Antibody variants against a halobacterial DUF7344 protein

The target is a DUF7344 domain-containing protein from Halobacteria, and the sequence used may be a single domain of it. The binder is an antibody Fv, with residues numbered sequentially along each chain.

Target: MANEYRRAILDALDNAPEKTLGYDVLVERVADRVRNEDANRESAEHRQRVRVALHHTHLPKLDEARILEYEAETGHVQFVGGELEQKILTLVEPYDVDE

Starting antibody: VH: QVQLQQSGPRLVRPSQTLSLTCAISGDSVNKEMVDWSWIRQSPSRGLEWLGRTLYFPPFFNEYAVSVKSRITVNPDTSRNQFTLQLNSVTPEDTALYYCARKVVSRSSYGLAYWGQGTLVTVSS VL: QSALTQPASVSGSPGQSITISCTGTSSDVDELDLLTWYQQHPDKAPKVLLYYASRLASGVSSRFSGSKSGNTASLTISGLQAEDQADYHCSSIIDDNHYVFGGGTKLTVL

In silico complex, binder last:
Amino acid sequence: MANEYRRAILDALDNAPEKTLGYDVLVERVADRVRNEDANRESAEHRQRVRVALHHTHLPKLDEARILEYEAETGHVQFVGGELEQKILTLVEPYDVDE
Amino acid sequence: QVQLQQSGPRLVRPSQTLSLTCAISGDSVNKEMVDWSWIRQSPSRGLEWLGRTLYFPPFFNEYAVSVKSRITVNPDTSRNQFTLQLNSVTPEDTALYYCARKVVSRSSYGLAYWGQGTLVTVSS
Amino acid sequence: QSALTQPASVSGSPGQSITISCTGTSSDVDELDLLTWYQQHPDKAPKVLLYYASRLASGVSSRFSGSKSGNTASLTISGLQAEDQADYHCSSIIDDNHYVFGGGTKLTVL
């Protein structure tokens, strides 16, 4: 299943050195990509809800699927899937996209 | 290694506040990215997750919708414990209450460490 | 009500295999990728048996196994033993943030 959070995670890892990011950096990049649709929610609260969702749901789901490795104790996140898994999980329309 | 020891009153009158404490050894309540939860169990409803505190920093709390208006979970780093307060209790809040620590790791996922349980009776 | 449905009870004789189901009844519990199975003996707290629907927790016998298909997860206990008599609970996360438990299944070993 494609999910906006999981797509943002995979995009951030694809652009990272050795396809690896620290958890806090990943949270910032995902928060920038995922829309804050709650008009009453501050940017800092949005980042915290993204942090919770990644930790409890989206990183574990991708780890379960063996797309990435998530080590909560160290905060390391590393893509371990193949290019096909990356493309299946991210839907890309045929158009030019700047980074 | 991680142990959770519960304490608190076992009888509470309706409309009062239920208050329970979970003392932690072998770990810290403010360990980063660690979830400390309260769960209750009754014959009619089974296991119910009530809420948690999670240290990112700072502490970030989340509560089940069914109790959100009445519940508070408070971490206390100086005593290495966390508490449950449930306001305005009714006999329907009678249950066996547990505290628990969630594990999120490559070798485990779930509520892996539990307190011994505290049976709380709300009696009119 | 609970978004996860389990049978109230299951029974089997020593040496047999039994299966306990856990079915998602809400879109919030889709795919059951993070489903966790707990075993609970009388007067004890639950303990994790399986996580991610099918992965065995440390120290848990390989007689326990899990699978999922569609919106239903299954816990299978092979070579049933007297000490397997317990309550079994499934659990999943909903709304990226909240936990939900099934109603629990009492296993009786005959």
């Amino acid at each position: 299943m494609a999910n906006e959070y999981r797509r943002a995670i995979l995009d951030a890892l694809d652009n990272a050195p050795e396809k690896t990011l620290g958890y806090d950096v990943l949270v910032e990049r995902v928060a920038d990509r995922v829309r804050n649709e709650d008009a009453n929610r501050e940017s800092a609260e949005h980042r915290q809800r993204v942090r919770v969702a990644l930790h409890h749901t989206h990183l574990p789901k991708l780890d379960e699927a063996r797309i990435l490795e998530y080590e909560a104790e160290t905060g390391h996140v590393q893509f371990v899937g193949g290019e096909l898994e990356q493309k299946i999980l991210t839907l890309v329309e045929p158009y030019d996209v700047d980074e | 290694q991680v142990q959770l020891q519960q304490s608190g009153p076992r009888l509470v009158r309706p409309s009062q506040t239920l208050s329970l404490t979970c003392a932690i050894s072998g770990d810290s309540v403010n360990k980063e990215m660690v979830d400390w939860s309260w769960i209750r169990q009754s014959p009619s409803r089974g296991l119910e997750w009530l809420g948690r505190t999670l240290y990112f920093p700072p502490f970030f709390n989340e509560y089940a919708v069914s109790v959100k208006s009445r519940i508070t979970v408070n971490p206390d780093t100086s005593r290495n414990q966390f508490t449950l307060q449930l306001n305005s209790v009714t006999p329907e809040d009678t249950a066996l209450y547990y505290c628990a620590r969630k594990v999120v790791s490559r070798s485990s996922y779930g509520l892996a460490y539990w307190g011994q349980g505290t049976l709380v009776t709300v009696s009119s | 009500q609970s978004a996860l449905t389990q049978p109230a009870s299951v029974s089997g004789s020593p040496g047999q295999s039994i299966t306990i189901s856990c079915t998602g009844t809400s879109s919030d519990v889709d795919e059951l990728d993070l489903l966790t199975w707990y075993q609970q003996h009388p007067d004890k707290a639950p303990k994790v048996l399986l996580y991610y629907a099918s992965r065995l927790a440390s120290g848990v016998s390989s007689r326990f196994s899990g699978s999922k298909s569609g919106n239903t997860a299954s816990l299978t206990i092979s070579g049933l033993q007297a000490e397997d008599q317990a309550d079994y609970h499934c659990s999943s996360i909903i709304d990226d943030n909240h936990y939900v438990f099934g109603g629990g299944t009492k296993l009786t070993v005959l």

The site is mostly helical. At its centre are target H55 and H56, flanked by Q48, R49, R51 and V52 in one direction and by P60, K61, D63 and E64 in the other. A strand adds E69, Y70 and E71. Below, antibody residues are marked heavy or light, and unmarked residues belong to the target. All structures and binding changes come from a prediction model, and none was measured in the lab.

1. Heavy R106K, in CDR-H3, leaves predicted binding about the same, so arginine stays. Arginine forms a salt bridge with target D63 and rests against E69. Lysine keeps the E69 contact and loses the bridge, but backbone hydrogen bonds appear with Y70 and E71, which may compensate.

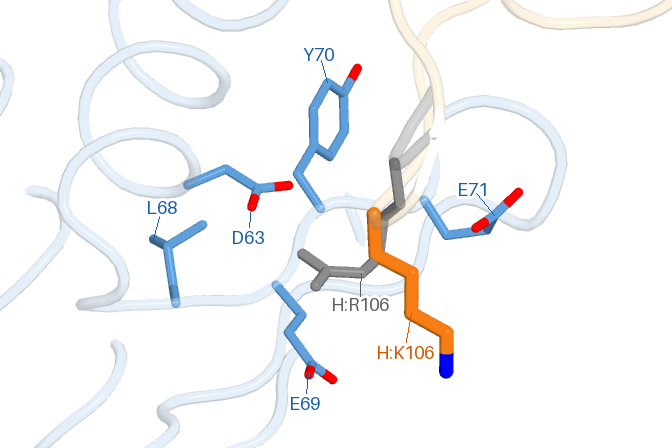
Heavy R106K near target D63 and E69 to E71, with the old side chain gray, the new one orange and target residues blue. The close-ups each come from a single predicted structure, whose polar contacts are dashed; the text goes by what most predictions agree on, which may be fewer bonds.

2. With heavy S105N, next door, the model finds binding about as likely as before, and the replacement is not kept. Serine only grazes target E71, and asparagine grazes Y70 and E71. Neither polar side chain appears engaged enough to matter.

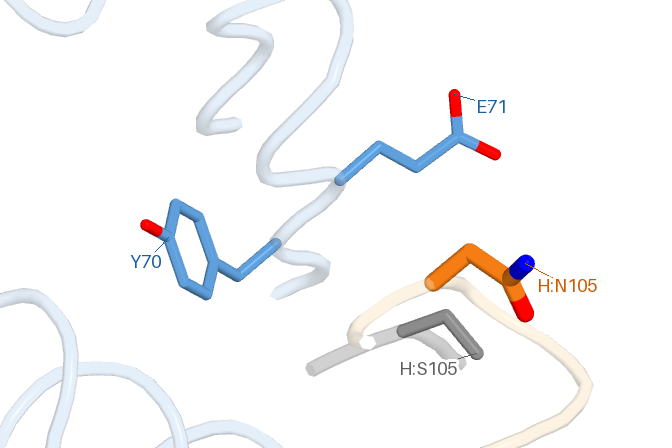
Heavy S105N beside target Y70 and E71.

3. Heavy D35L, in CDR-H1, makes the antibody far less likely to bind, by the model, and is dropped. Aspartate hydrogen-bonds to target H56, which leucine's hydrocarbon side chain cannot do. The variant has no reliable placement on the target, so the cause is an inference: the central histidine probably needs this polar partner.

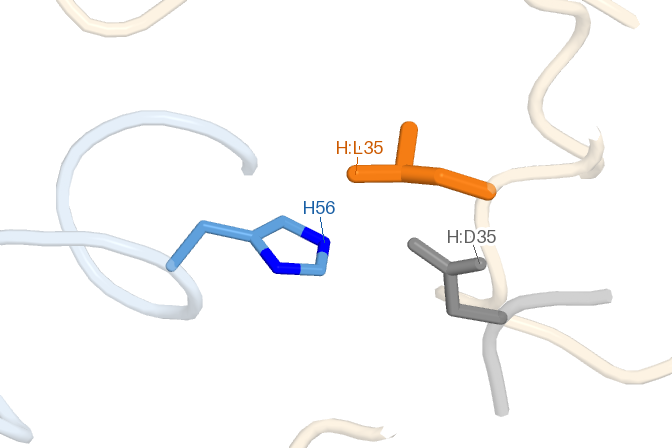
Heavy D35L with target H56.

4. Light L34Y, in CDR-L1, is predicted to bind much more weakly, and leucine is retained. Leucine nestles against target T57, P60 and K61. The model cannot dock the variant with confidence, but a plausible reading is that a long, rigid aromatic side chain does not fit the space leucine fills.

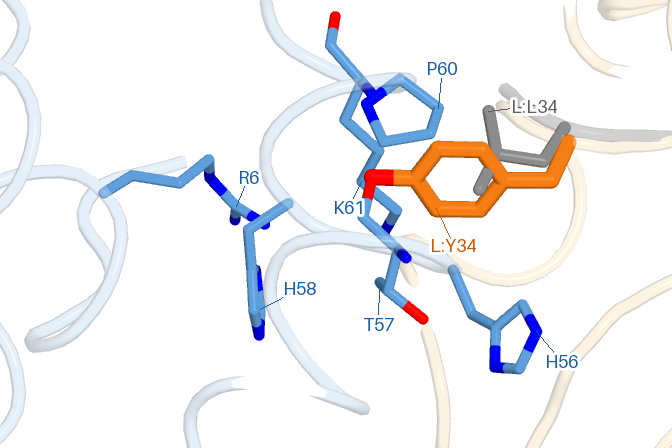
Light L34Y, laid onto the earlier design's pose, near target T57, P60 and K61.

5. With heavy L54I, in CDR-H2, the modelled interface improves, and this becomes the best design so far. Both isomers only brush target V52 and H56, so their own contacts do not explain the gain. Nearby, heavy D35 now lies against H56 and heavy F60 against R49. Branching closer to the backbone may help seat these neighbours.

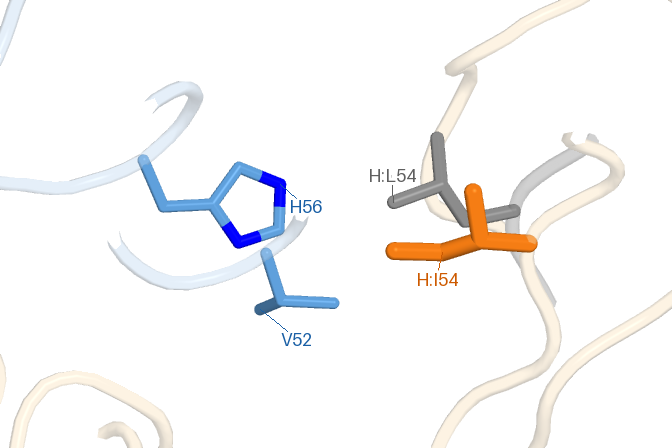
Heavy L54I beside target V52 and H56.

6. Predicted binding is weaker with heavy M33F, in CDR-H1, so methionine stays. Both residues lie against target Y23 and H55 and make a backbone hydrogen bond to H55. Elsewhere, heavy Y109 loses its packing against H56 and light R55 its salt bridge with E64, although other contacts form. Flexible methionine may fit here with less disturbance than a rigid ring.

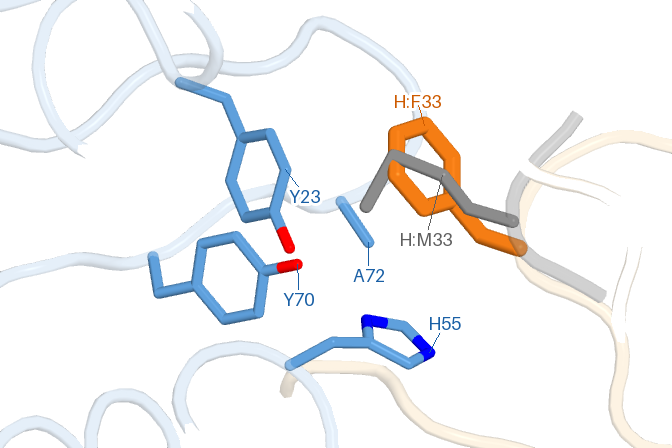
Heavy M33F among target Y23, H55, Y70 and A72.

7. Light N97Y, in CDR-L3, makes little difference to predicted binding and is set aside. Asparagine skims target R49 and V52, whereas tyrosine covers R49, V52 and A53 and hydrogen-bonds to the R49 backbone. Heavy F60 loses its own contact with R49, however, so the larger side chain may simply trade one interaction for another.

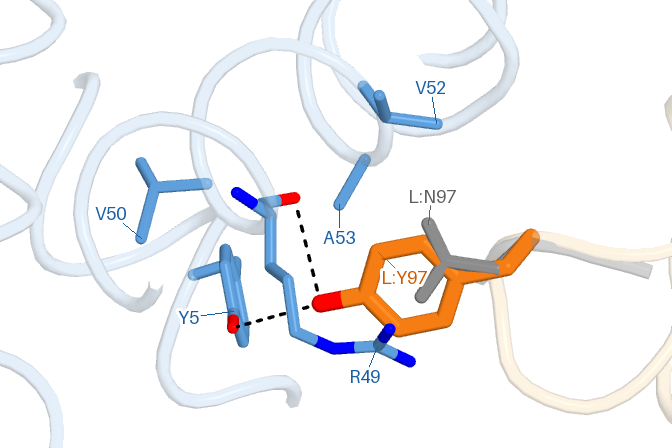
Light N97Y near target R49, V52 and A53.

8. Heavy K102F, in CDR-H3, is predicted to bind more tightly and is carried forward with heavy L54I. Lysine and phenylalanine both sit against target H56. A neutral aromatic ring probably suits the histidine ring better and avoids burying a charge. Heavy D35 also recovers its hydrogen bond to H56, and light E31 gains a salt bridge with K61.

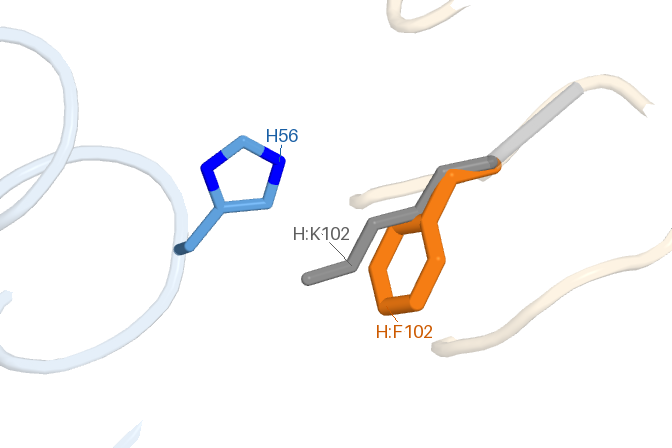
Heavy K102F with target H56.

9. The modelled interface holds level with heavy F60Y, in CDR-H2, and phenylalanine remains. Its ring contacts target Q48, R49 and V52. Tyrosine keeps Q48 and V52, gives up R49 and adds a hydrogen bond to E45, apparently an even exchange.

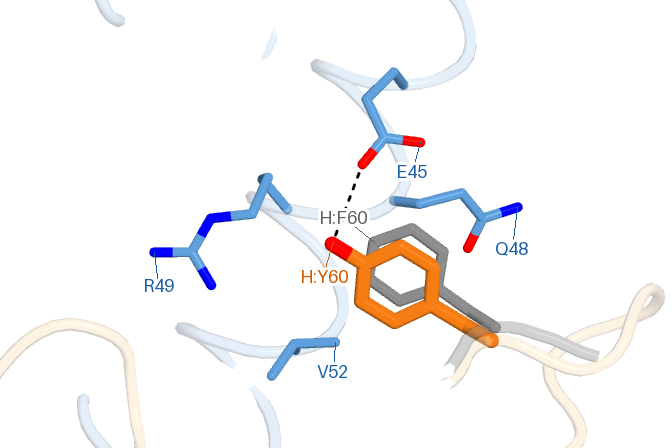
Heavy F60Y among target E45, Q48, R49 and V52.

10. Light D30R reverses a charge in CDR-L1 with no clear effect on predicted binding, and is not adopted. Aspartate makes only glancing contact with target K61, and arginine finds no lasting partner. The position seems peripheral in this design.

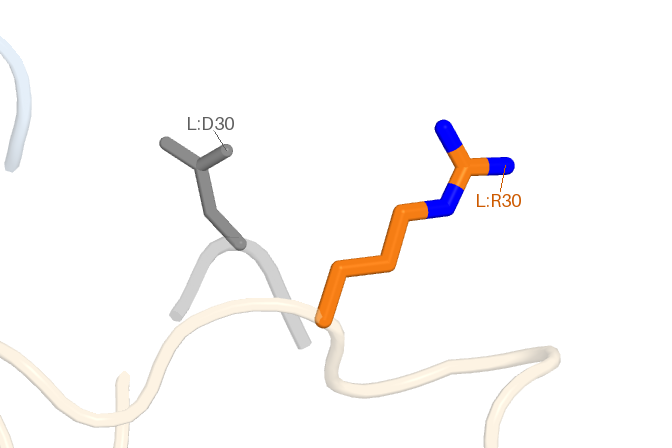
Light D30R, with the old binder laid onto the new pose and no target residue close enough to draw.

11. Heavy R52S, in CDR-H2, is about as likely to bind, by the model, and the best design so far stands. Arginine leans on target H56, while the much shorter serine makes no stable contact. The histidine's other partners may be enough to absorb the loss.

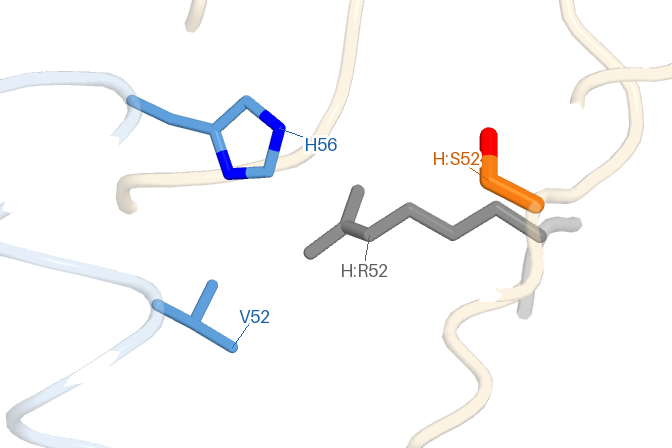
Heavy R52S near target V52 and H56.

12. Light D30I leaves predicted binding essentially unchanged, so aspartate stays. The hydrophobic isoleucine loses the faint contact with target K61 and forms none in its place. Neighbouring light E31 settles against T57 and K61, without evident benefit.

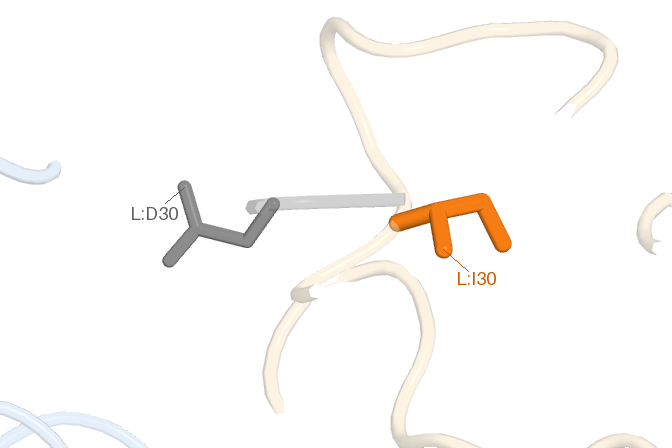
Light D30I, with the old binder overlaid on the new pose and the target too distant to show.

13. Heavy F60R is predicted to bind about as tightly as the best design so far and is not kept. Of the ring's partners, target Q48, R49 and V52, arginine retains only Q48. Heavy E62 also loses its salt bridge with R49. Together with round 9, this suggests a forgiving edge of the site.

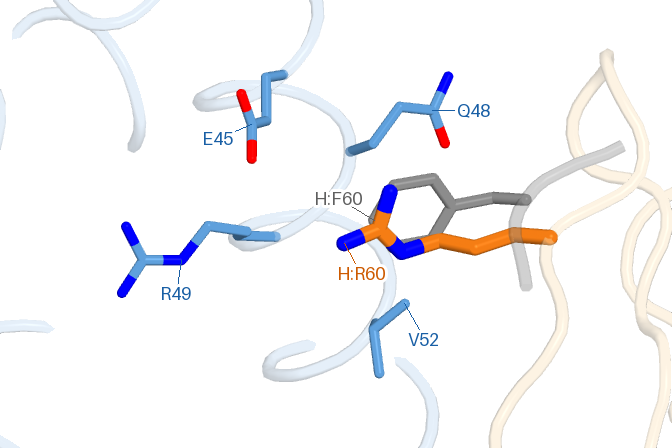
Heavy F60R beside target E45, Q48, R49 and V52.

14. With heavy F56T, in CDR-H2, the modelled interface neither improves nor deteriorates, and phenylalanine is retained. The ring lies across target R51 and V52. Threonine instead hydrogen-bonds to Q48 and makes a backbone hydrogen bond to R51, while heavy E32 gains a salt bridge with R51. Polar contacts may make up for the lost ring.

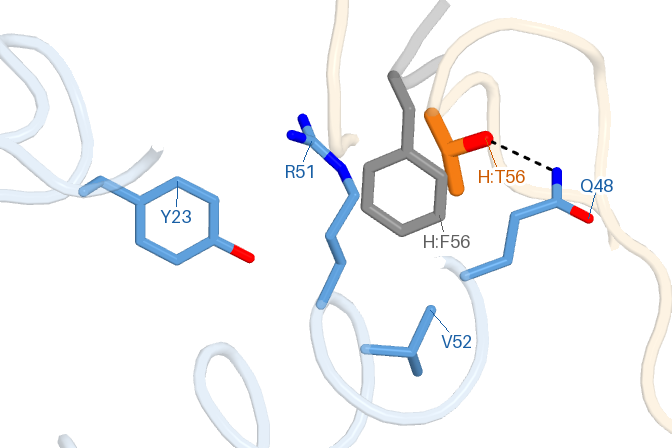
Heavy F56T with target Y23, Q48, R51 and V52.

15. Light D30A has little effect on predicted binding and is left behind. Alanine lacks even aspartate's slight contact with target K61. Acidic, basic, branched and small side chains have now fared alike here, which suggests that this side chain contributes little.

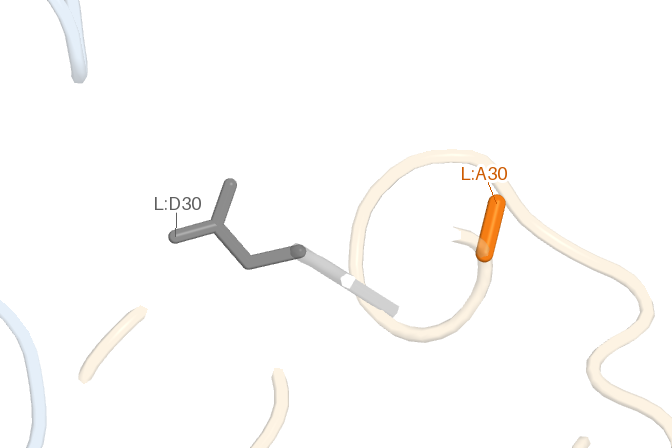
Light D30A, with the old binder placed on the new pose and no target residue within drawing range.

16. Predicted binding is stronger with heavy V104T, in CDR-H3, which joins the replacements carried forward. Valine rests on target H55 and Y70. Threonine has nearly the same shape but carries a hydroxyl, and it contacts H55 and H56 and hydrogen-bonds to H56. That bond is a likely source of the gain, perhaps helped by salt bridges that form from heavy R106 to E71 and from light R55 to E64.

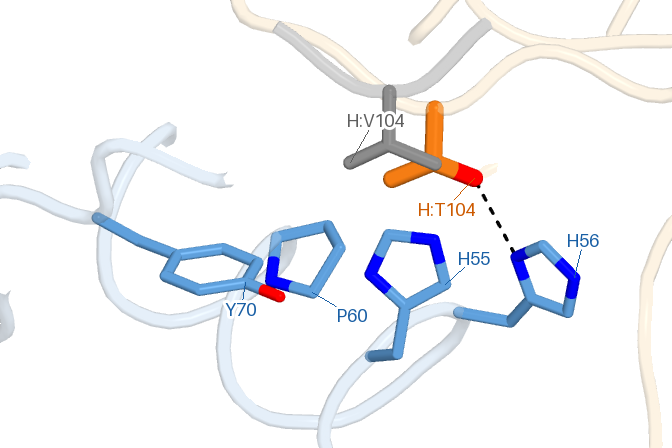
Heavy V104T among target H55, H56, P60 and Y70.

17. With heavy R52V the modelled interface deteriorates, so arginine stays. Arginine now only skirts target V52 and H56, and valine holds no contact. Elsewhere, heavy M33 loses its backbone hydrogen bond to H55, and heavy F60 parts from E45 and R49. Serine was tolerated in round 11, so losing arginine is not a sufficient explanation. Valine's branched, nonpolar shape or the changed surroundings after heavy V104T may be responsible.

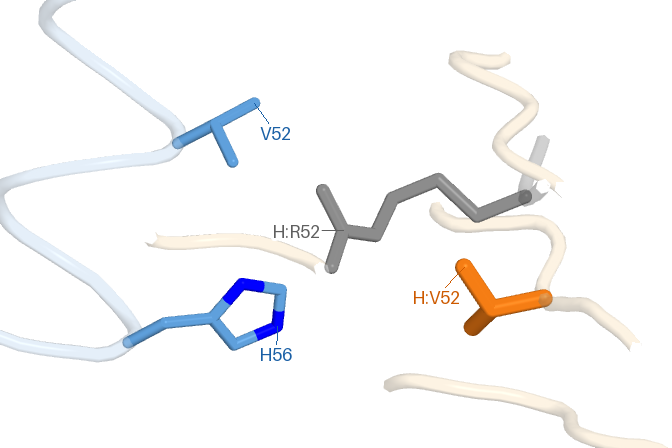
Heavy R52V near target V52 and H56.

The best design overall is heavy L54I/K102F/V104T, with the light chain unchanged. It is predicted to bind far more tightly than the starting antibody, and the model is confident in its interface.

Final antibody: VH: QVQLQQSGPRLVRPSQTLSLTCAISGDSVNKEMVDWSWIRQSPSRGLEWLGRTIYFPPFFNEYAVSVKSRITVNPDTSRNQFTLQLNSVTPEDTALYYCARFVTSRSSYGLAYWGQGTLVTVSS VL: QSALTQPASVSGSPGQSITISCTGTSSDVDELDLLTWYQQHPDKAPKVLLYYASRLASGVSSRFSGSKSGNTASLTISGLQAEDQADYHCSSIIDDNHYVFGGGTKLTVL

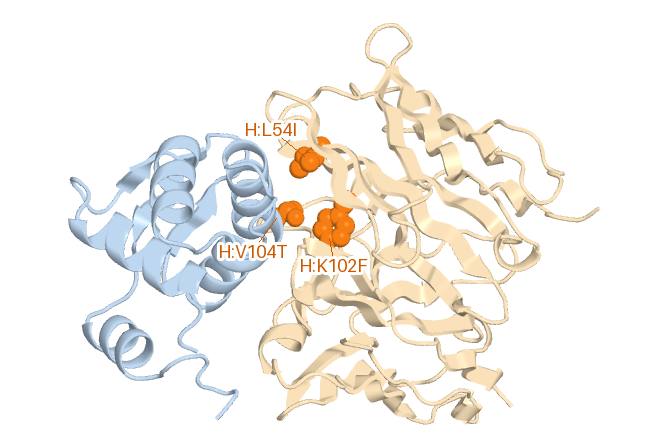
The whole final complex, with the target pale blue, the binder pale orange and the side chains that differ from the start as orange spheres.

The predictions favor a binder that surrounds target H56 with both hydrogen-bonding and nonpolar partners: aspartate at heavy 35, threonine at heavy 104 and phenylalanine at heavy 102, with isoleucine nearby at heavy 54. Heavy Y109 and light I93 also touch this histidine but were not varied. On either side, the model prefers flexible methionine at heavy 33, against Y23 and H55, and compact leucine at light 34, against T57, P60 and K61. Heavy R106 and light R55 supply positive charge to the acidic flank, where lysine serves about equally at heavy 106.

Heavy 56, 60 and 105 and light 30 and 97 tolerate the replacements tried, although light D30 forms a salt bridge with R6 in the final model and was not retested there. The changes the predictions most disfavor are leucine in place of the polar partner at heavy 35 and bulky tyrosine at light 34, followed by phenylalanine at heavy 33 and valine at heavy 52.